The target, a bacterial RNA-binding S4 domain-containing protein, had the sequence MRLDKYLQVTGLIKRRALANEACKLGLVKVNGVAAKATREVGVDDVIDISLARREMSIKVLQLISGNSLKKTIRHEYFSVLKDVEKTVVDDFWQDNPDE

The starting binder, a nanobody numbered sequentially along its chain, was EVQLQASGGGLVQAGGSLRLSCAASGRTDDIDTMAWFRQAPGKEREFVTAILLEFGVKSYTDSVKGRFTISRDNAKNTVYLEMNSLKPEDTAVYYCATSDSPSKELVRRPGIYDYWGQGTQVTVSS

In silico complex, binder last:
């Protein structure tokens, strides 16, 4: 399964166009190396995803054969190694009302 | 179905600062990119900056790099343009726009933007 489809099917990135662009921007790494959207996903691959508000790492446990993956069974197909939320856009609260 | 309200323009001396705001309302879930364009009298509308909302990736036209900063407020569907070290050549009507395209390569093209604000005037005196 292509990396961009994998990211969409797992729900890690909401839409395939977004997943494809994330790969083009170098925001997705497979086994520590920036990966193209066309890279085939394999068992034991470690996928790192950097988004504006989230850093994630997952390990592939099983290959996916369908077009979607239910949330209740995701733990059978990949494990979450890291999921860190980022806080953004607090500068406007501090800069403008210095009175 | 997206409404954009741009504000924050005004008259400022060269070297001064302004902050523009663009508030999006309506069907905002499909917005992937927000941008600022500007149009000086007698000139074509030109790209200033954009942000890819999902990734936080920003793009700036060369003439504003280091002086202008685009940012967003998650809670309000609002983007801002912080303009510092303003020059007379920054004088223009500033327009905000939104697109459902996530492509960094296309963000400079006005044709990808489906919704536009009314614009806000920025005037920089020498």
């Amino acid at each position: 399964m292509r990396l961009d489809k994998y990211l969409q099917v797992t729900g890690l990135i909401k839409r395939r166009a977004l997943a494809n662009e994330a790969c083009k921007l170098g925001l997705v790494k497979v086994n520590g190396v920036a990966a193209k959207a066309t890279r085939e996903v394999g068992v034991d691959d470690v996928i790192d995803i950097s988004l504006a508000r989230r850093e994630m790492s997952i390990k592939v446990l099983q290959l996916i054969s369908g077009n979607s993956l239910k949330k209740t069974i995701r733990h059978e197909y990949f494990s979450v190694l890291k999921d860190v939320e980022k806080t953004v856009v607090d500068d406007f609260w501090q800069d403008n009302p210095d009175e | 179905e997206v409404q954009l309200q741009a504000s924050g323009g005004g008259l400022v001396q060269a070297g001064g600062s302004l902050r523009l705001s663009c508030a999006a309302s309506g069907r905002t879930d499909d917005i992937d990119t927000m941008a600022w364009f500007r149009q000086a009298p007698g000139k074509e509308r030109e790209f200033v900056t954009a942000i890819l909302l999902e990734f936080g990736v920003k793009s700036y036209t060369d003439s504003v790099k280091g002086r202008f900063t685009i940012s967003r407020d998650n809670a309000k569907n609002t983007v801002y343009l912080e303009m510092n070290s303003l020059k007379p050549e920054d004088t223009a009507v500033y327009y905000c726009a939104t697109s459902d395209s996530p492509s960094k390569e296309l963000v400079r093209r006005p044709g990808i933007y489906d919704y536009w604000g009314q614009g806000t005037q920025v005037t920089v005196s020498s």

The site comprised a helical stretch of the target (A17, L18, E21, A22, L25), strand residue L51 and loop residues including R15, L27, A52 and R53. The binder met it with all three CDR loops and with framework residues R72 and N74. Structures and binding outcomes alike were computed rather than measured. Each variant was built on, and compared with, the baseline, the best design up to that point.

S103→P replaced a CDR3 serine that grazed target E21. The swap was predicted to weaken binding. No reliable pose emerged, perhaps because a second proline beside binder P102 overconstrained the loop.

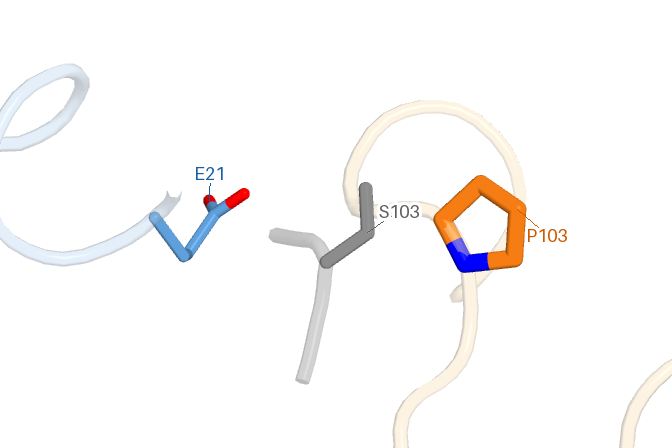
S103→P overlaid on the earlier pose near target E21, with the old side chain gray, the new one orange and target residues blue. The close-ups each come from a single predicted structure, whose polar contacts are dashed; some don't hold up in repeat predictions, and the text doesn't count them.

D32→N/S103→R changed the same serine and a CDR1 aspartate salt-bridged to target R15. Were the binder to take on both, the expected result would be little change in binding. N32 only brushed target R15 and L18, and R103 lay near the like-charged target K24. The salt bridge therefore seemed dispensable.

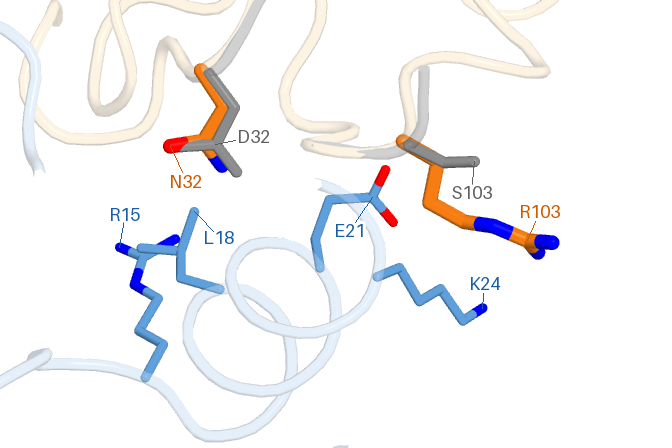
D32→N/S103→R with target R15, L18, E21 and K24.

E54→L altered a CDR2 glutamate that rested against target L18 and shared a backbone hydrogen bond with target A52. For this swap, predicted binding was higher. Leucine kept both interactions and also reached target L51, probably suiting these nonpolar neighbors better than a carboxylate, which is costly to bury. The variant became the baseline.

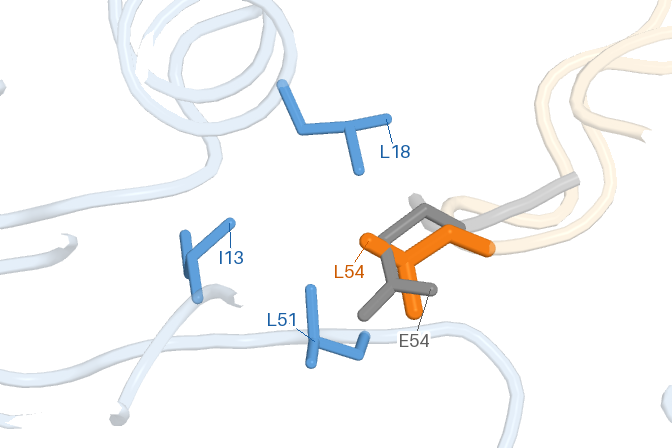
E54→L with target I13, L18 and L51.

V107→A trimmed a CDR3 valine that had no persistent contact with the target. In summary, the prediction was a neutral change. Alanine likewise stayed clear of the interface, and the baseline kept its valine.

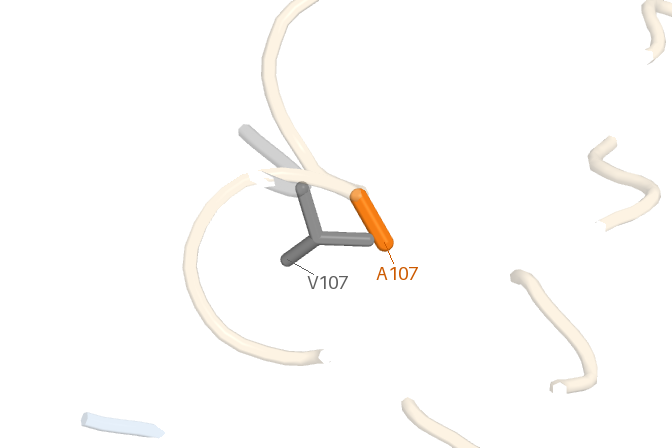
V107→A, with no target residue near enough to draw.

F55→P/G56→Q replaced two CDR2 residues: a phenylalanine nestled among target L18, E21, A22, L25, L27 and L51, and a glycine skimming target A52 and Q94. The pair was predicted to weaken binding sharply. No credible pose remained, and either the lost ring or the altered backbone flexibility could have been responsible.

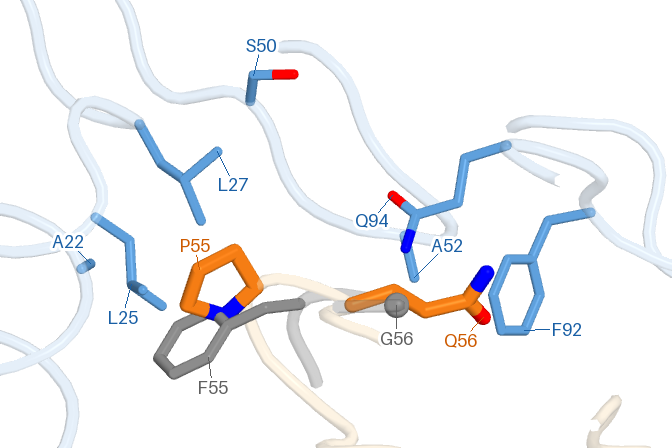
F55→P/G56→Q overlaid on the earlier pose, with target residues including A22, L25, L27 and A52.

K104→Y/L106→R lay in CDR3, where K104 leaned on target L25 and hydrogen-bonded through its backbone to target E21, while L106 had no lasting contact. Were the binder to adopt both, the modeled result would be a large improvement in binding. Y104 kept the lysine's partners, and R106 stayed off the target. An aromatic ring may cover a leucine better than lysine does, but neither swap was tested alone. Both entered the baseline.

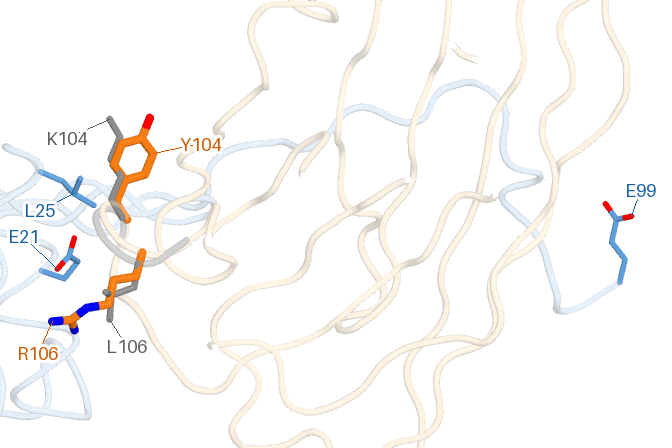
K104→Y/L106→R with target E21, L25 and E99.

G56→I put a branched side chain where CDR2 lightly touched target A52. For this swap, predicted binding was much lower. Isoleucine pressed against A52 and the pose shifted, bringing binder D29, D32 and D100 against target K14, L18 and R15, respectively. These additions apparently could not offset crowding or strain at the former glycine.

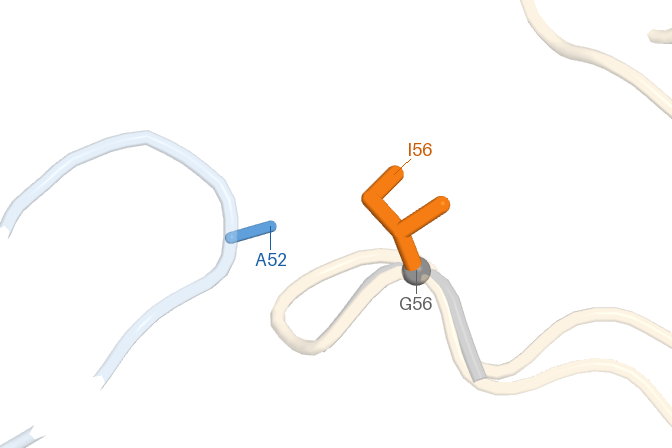
G56→I beside target A52, with the old binder overlaid on the new pose.

L52→Y enlarged a CDR2 leucine in glancing contact with target L25. The computed outcome was a major setback, with no dependable pose. So slight a contact did not explain the loss, though the leucine may have supported the loop's shape.

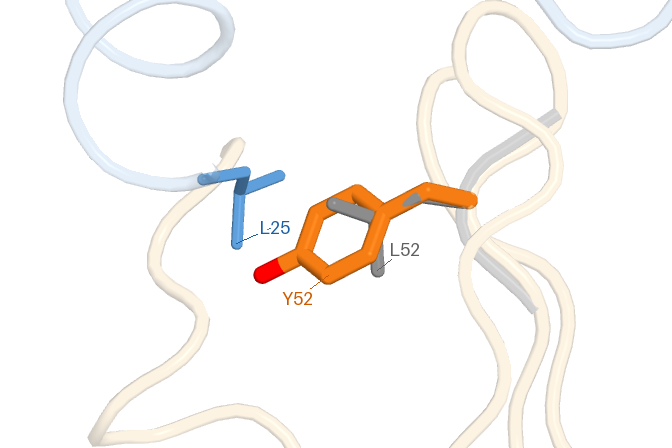
L52→Y overlaid on the earlier pose near target L25.

F55→L/D100→V exchanged the CDR2 ring in its largely nonpolar pocket and a CDR3 aspartate that grazed target R15. The pair was predicted to weaken binding. In a shifted pose, L55 no longer reached target L25 or L51, binder L54 also lost L51, and V100 made no stable contact, although binder V57 settled against L25. Leucine may have underfilled the pocket, but the effects of the swaps were not separated.

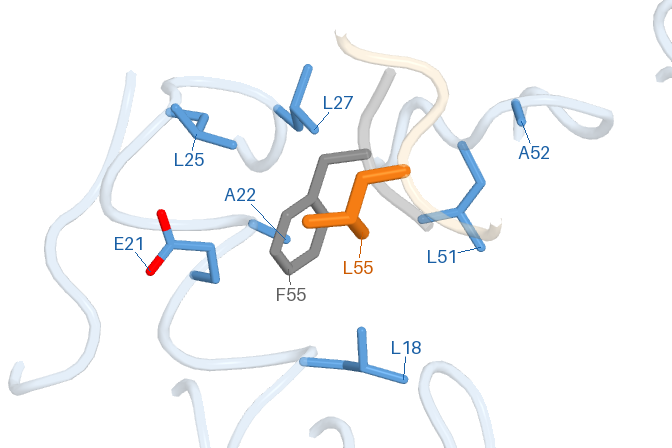
F55→L with target residues including L18, A22, L25, L27 and L51.

L54→Y/G56→V enlarged both the CDR2 leucine lying against target L18 and L51 and the glycine beside target A52. Were the binder to carry both, the expected result would be a loss of binding. The pose moved: Y54 added target I13 and K14 but lost the backbone hydrogen bond to A52, against which V56 now lay. The extra bulk plausibly displaced the loop.

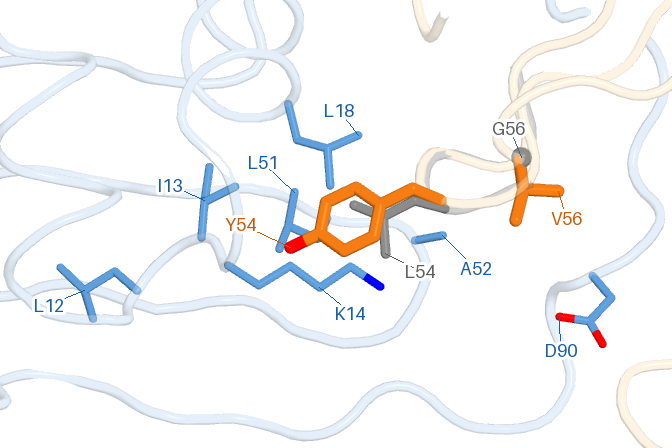
L54→Y/G56→V with target I13, K14, L18, L51 and A52, the old binder overlaid on the new pose.

D32→W/Y104→R replaced the CDR1 partner of target R15 and the CDR3 tyrosine that engaged target E21 and L25. For this pair, predicted binding was far lower, and no trustworthy pose was found. Tryptophan's bulk or the loss of the tyrosine ring could each have contributed.

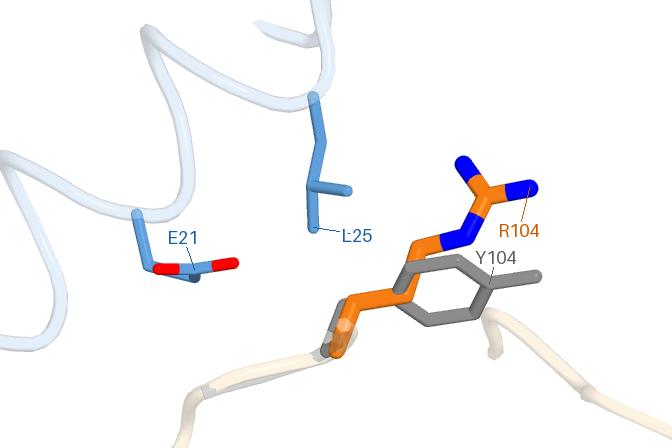
Y104→R overlaid on the earlier pose near target E21 and L25.

L54→E/V57→K restored the CDR2 glutamate in place of the leucine touching target L18 and L51, and replaced a valine that brushed target L25 and L27. In summary, a setback was predicted. K57 formed a salt bridge with target D91, but the pose shifted. Binder E54 lacked the L51 contact, F55 lost target E21 and L25, and D32 lost its salt bridge. The new charge pair seemingly did not repay the disturbed packing.

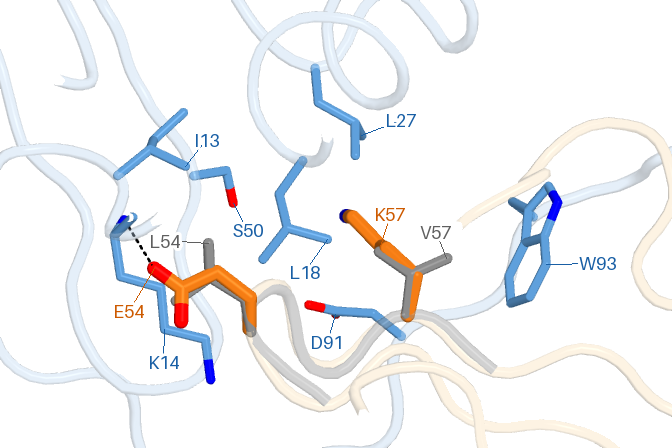
L54→E/V57→K with target K14, L18, L27, D91 and W93, the old binder overlaid on the new pose.

L53→W/L54→I changed adjacent CDR2 leucines, the first barely reaching target A52 and the second contacting target L18 and L51. The pair was predicted to weaken binding greatly. W53 gained nothing, while I54 kept L18 and the backbone bond to A52 but missed L51. Side-chain shape may thus have mattered at 54, although the tryptophan could also have strained the loop.

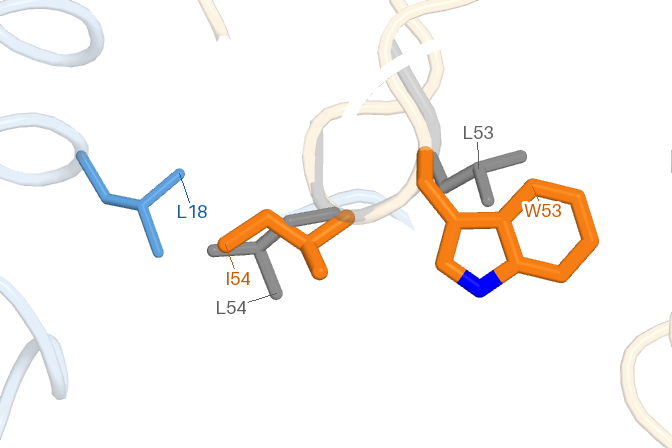
L53→W/L54→I near target L18, with the old binder overlaid on the new pose.

F55→R placed a charge where the CDR2 ring sat among target L18, A22, L25, L27 and L51. Were the binder to take it on, the computed result would be a severe loss of binding. No convincing pose survived, probably because this hydrophobic pocket could not compensate a buried charge.

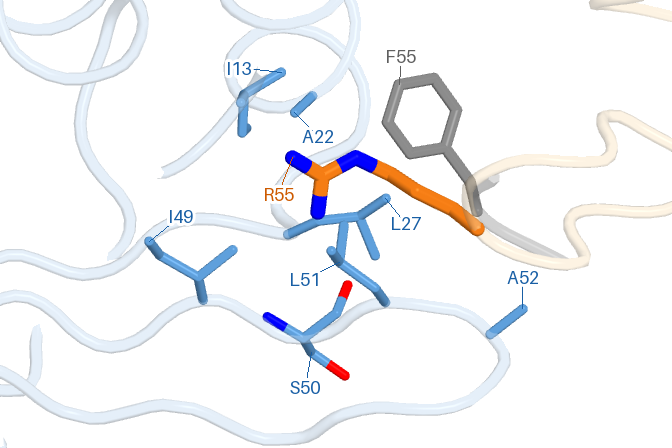
F55→R overlaid on the earlier pose, with target residues including A22, L27 and L51.

L54→F/F55→Y altered both CDR2 residues bearing on target L18 and L51. For this pair, predicted binding was lower. Yet the earlier contacts persisted, F54 added target I13, and Y55 hydrogen-bonded to the backbones of target L18 and A52. The contacts did not account for the decline, though crowding or burial of the hydroxyl might have.

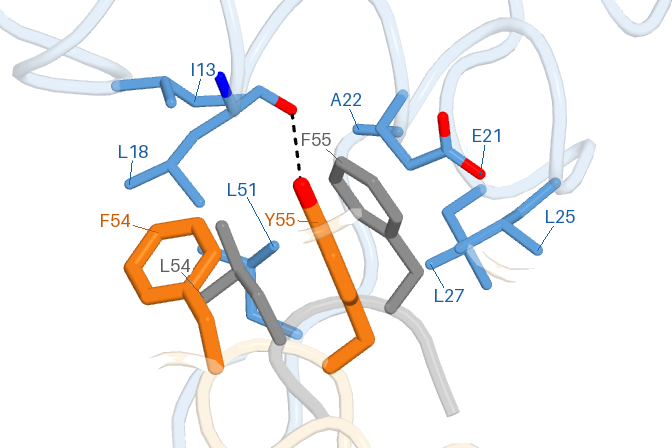
L54→F/F55→Y with target I13, L18, E21, A22, L25, L27 and L51.

L54→D/Y104→A removed the CDR2 leucine from target L18 and L51 and the CDR3 ring from target L25. The prediction amounted to a large setback. Both positions kept their backbone hydrogen bonds but lost their packing. In the shifted pose, binder D54 and K58 formed salt bridges with target K14 and D91, respectively, which appeared to be poor substitutes for nonpolar contact.

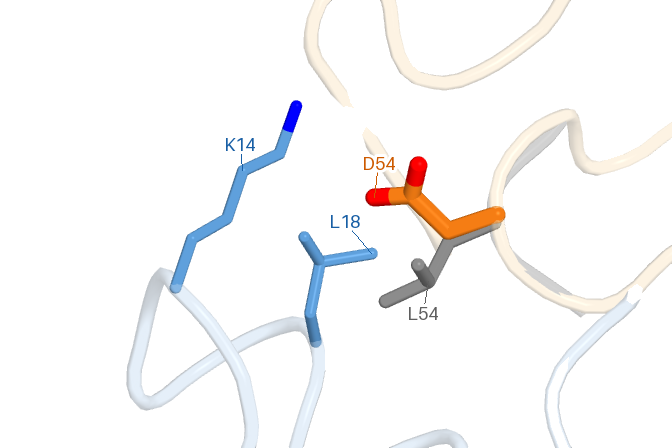
L54→D with target K14 and L18, the old binder overlaid on the new pose.

D32→A/D100→E changed two aspartates facing target R15, the CDR1 residue through a salt bridge and the CDR3 residue only marginally. The pair was predicted to improve binding. A32 merely skimmed target R15 and L18, while E100 made a backbone-mediated hydrogen bond with R15. Trading an exposed salt bridge for that bond may have helped, though neither swap could be credited alone. Both were carried forward.

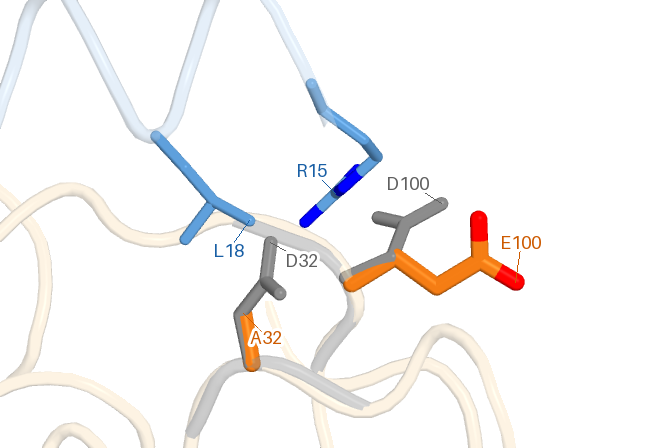
D32→A/D100→E with target R15 and L18, the old binder overlaid on the new pose.

V57→S/K58→T altered CDR2 residues in light contact with the target, V57 with L25 and Q94, and K58 with D91, Q94, N96 and E99. Were the binder to acquire both, the modeled result would be a loss of binding. S57 still grazed L25, and T58 brushed target W93, D95 and N96. Such faint contacts explained little, although a positive charge near an acidic tail had been removed.

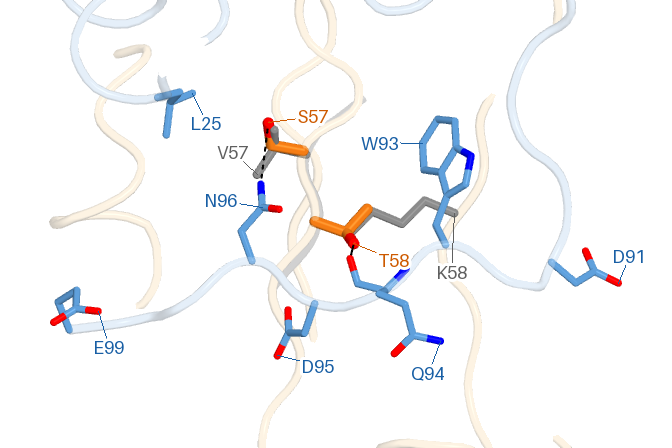
V57→S/K58→T with target residues including L25, D91, Q94 and E99.

G56→L replaced the CDR2 glycine that skirted target A52, D91 and Q94. For this swap, predicted binding was far lower. Leucine lay against A52, as isoleucine and valine had, again suggesting that the position needed glycine's small size or backbone freedom.

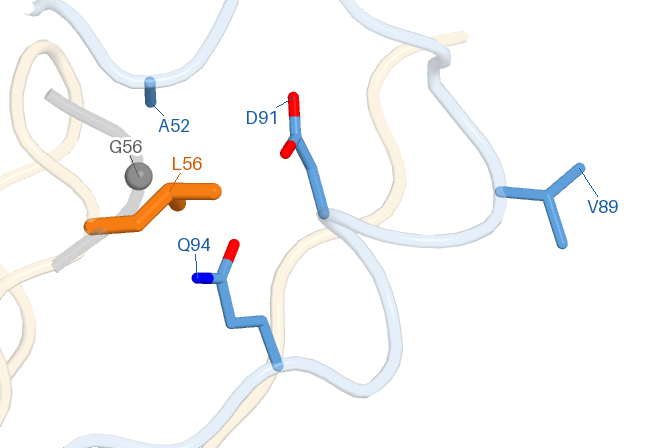
G56→L with target A52, V89, D91 and Q94.

The best design carried D32→A/E54→L/D100→E/K104→Y/L106→R. It had a confidently modeled interface and was predicted to bind far better than the starting nanobody. Its sequence was EVQLQASGGGLVQAGGSLRLSCAASGRTDDIATMAWFRQAPGKEREFVTAILLLFGVKSYTDSVKGRFTISRDNAKNTVYLEMNSLKPEDTAVYYCATSESPSYERVRRPGIYDYWGQGTQVTVSS

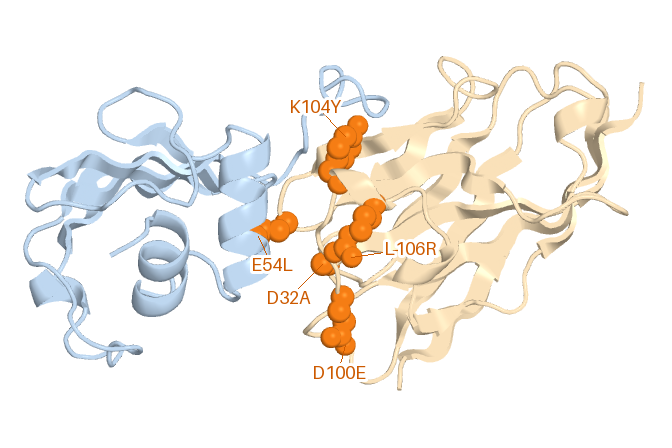
The final complex, with the target pale blue, the binder pale orange and side chains differing from the start as orange spheres.

The predictions favored a binder that covered the target's nonpolar patch without disturbing CDR2. They preferred phenylalanine at binder position 55, in the pocket lined by target L18, A22, L25, L27 and L51, and leucine at 54, spanning L18 and L51 with its backbone bonded to target A52. In CDR3, the favored design placed P102 against the target helix, Y104 over target L25 and E100 beside target R15, although the last two arrived only in paired swaps. Binder N74, never varied, hydrogen-bonded to target R53.

The predictions disfavored charge at binder positions 54 and 55, bulk in place of G56, tyrosine at 52 and proline at 103. Salt bridges appeared secondary: the one to target R15 could be given up, and new ones did not rescue variants that had lost hydrophobic packing.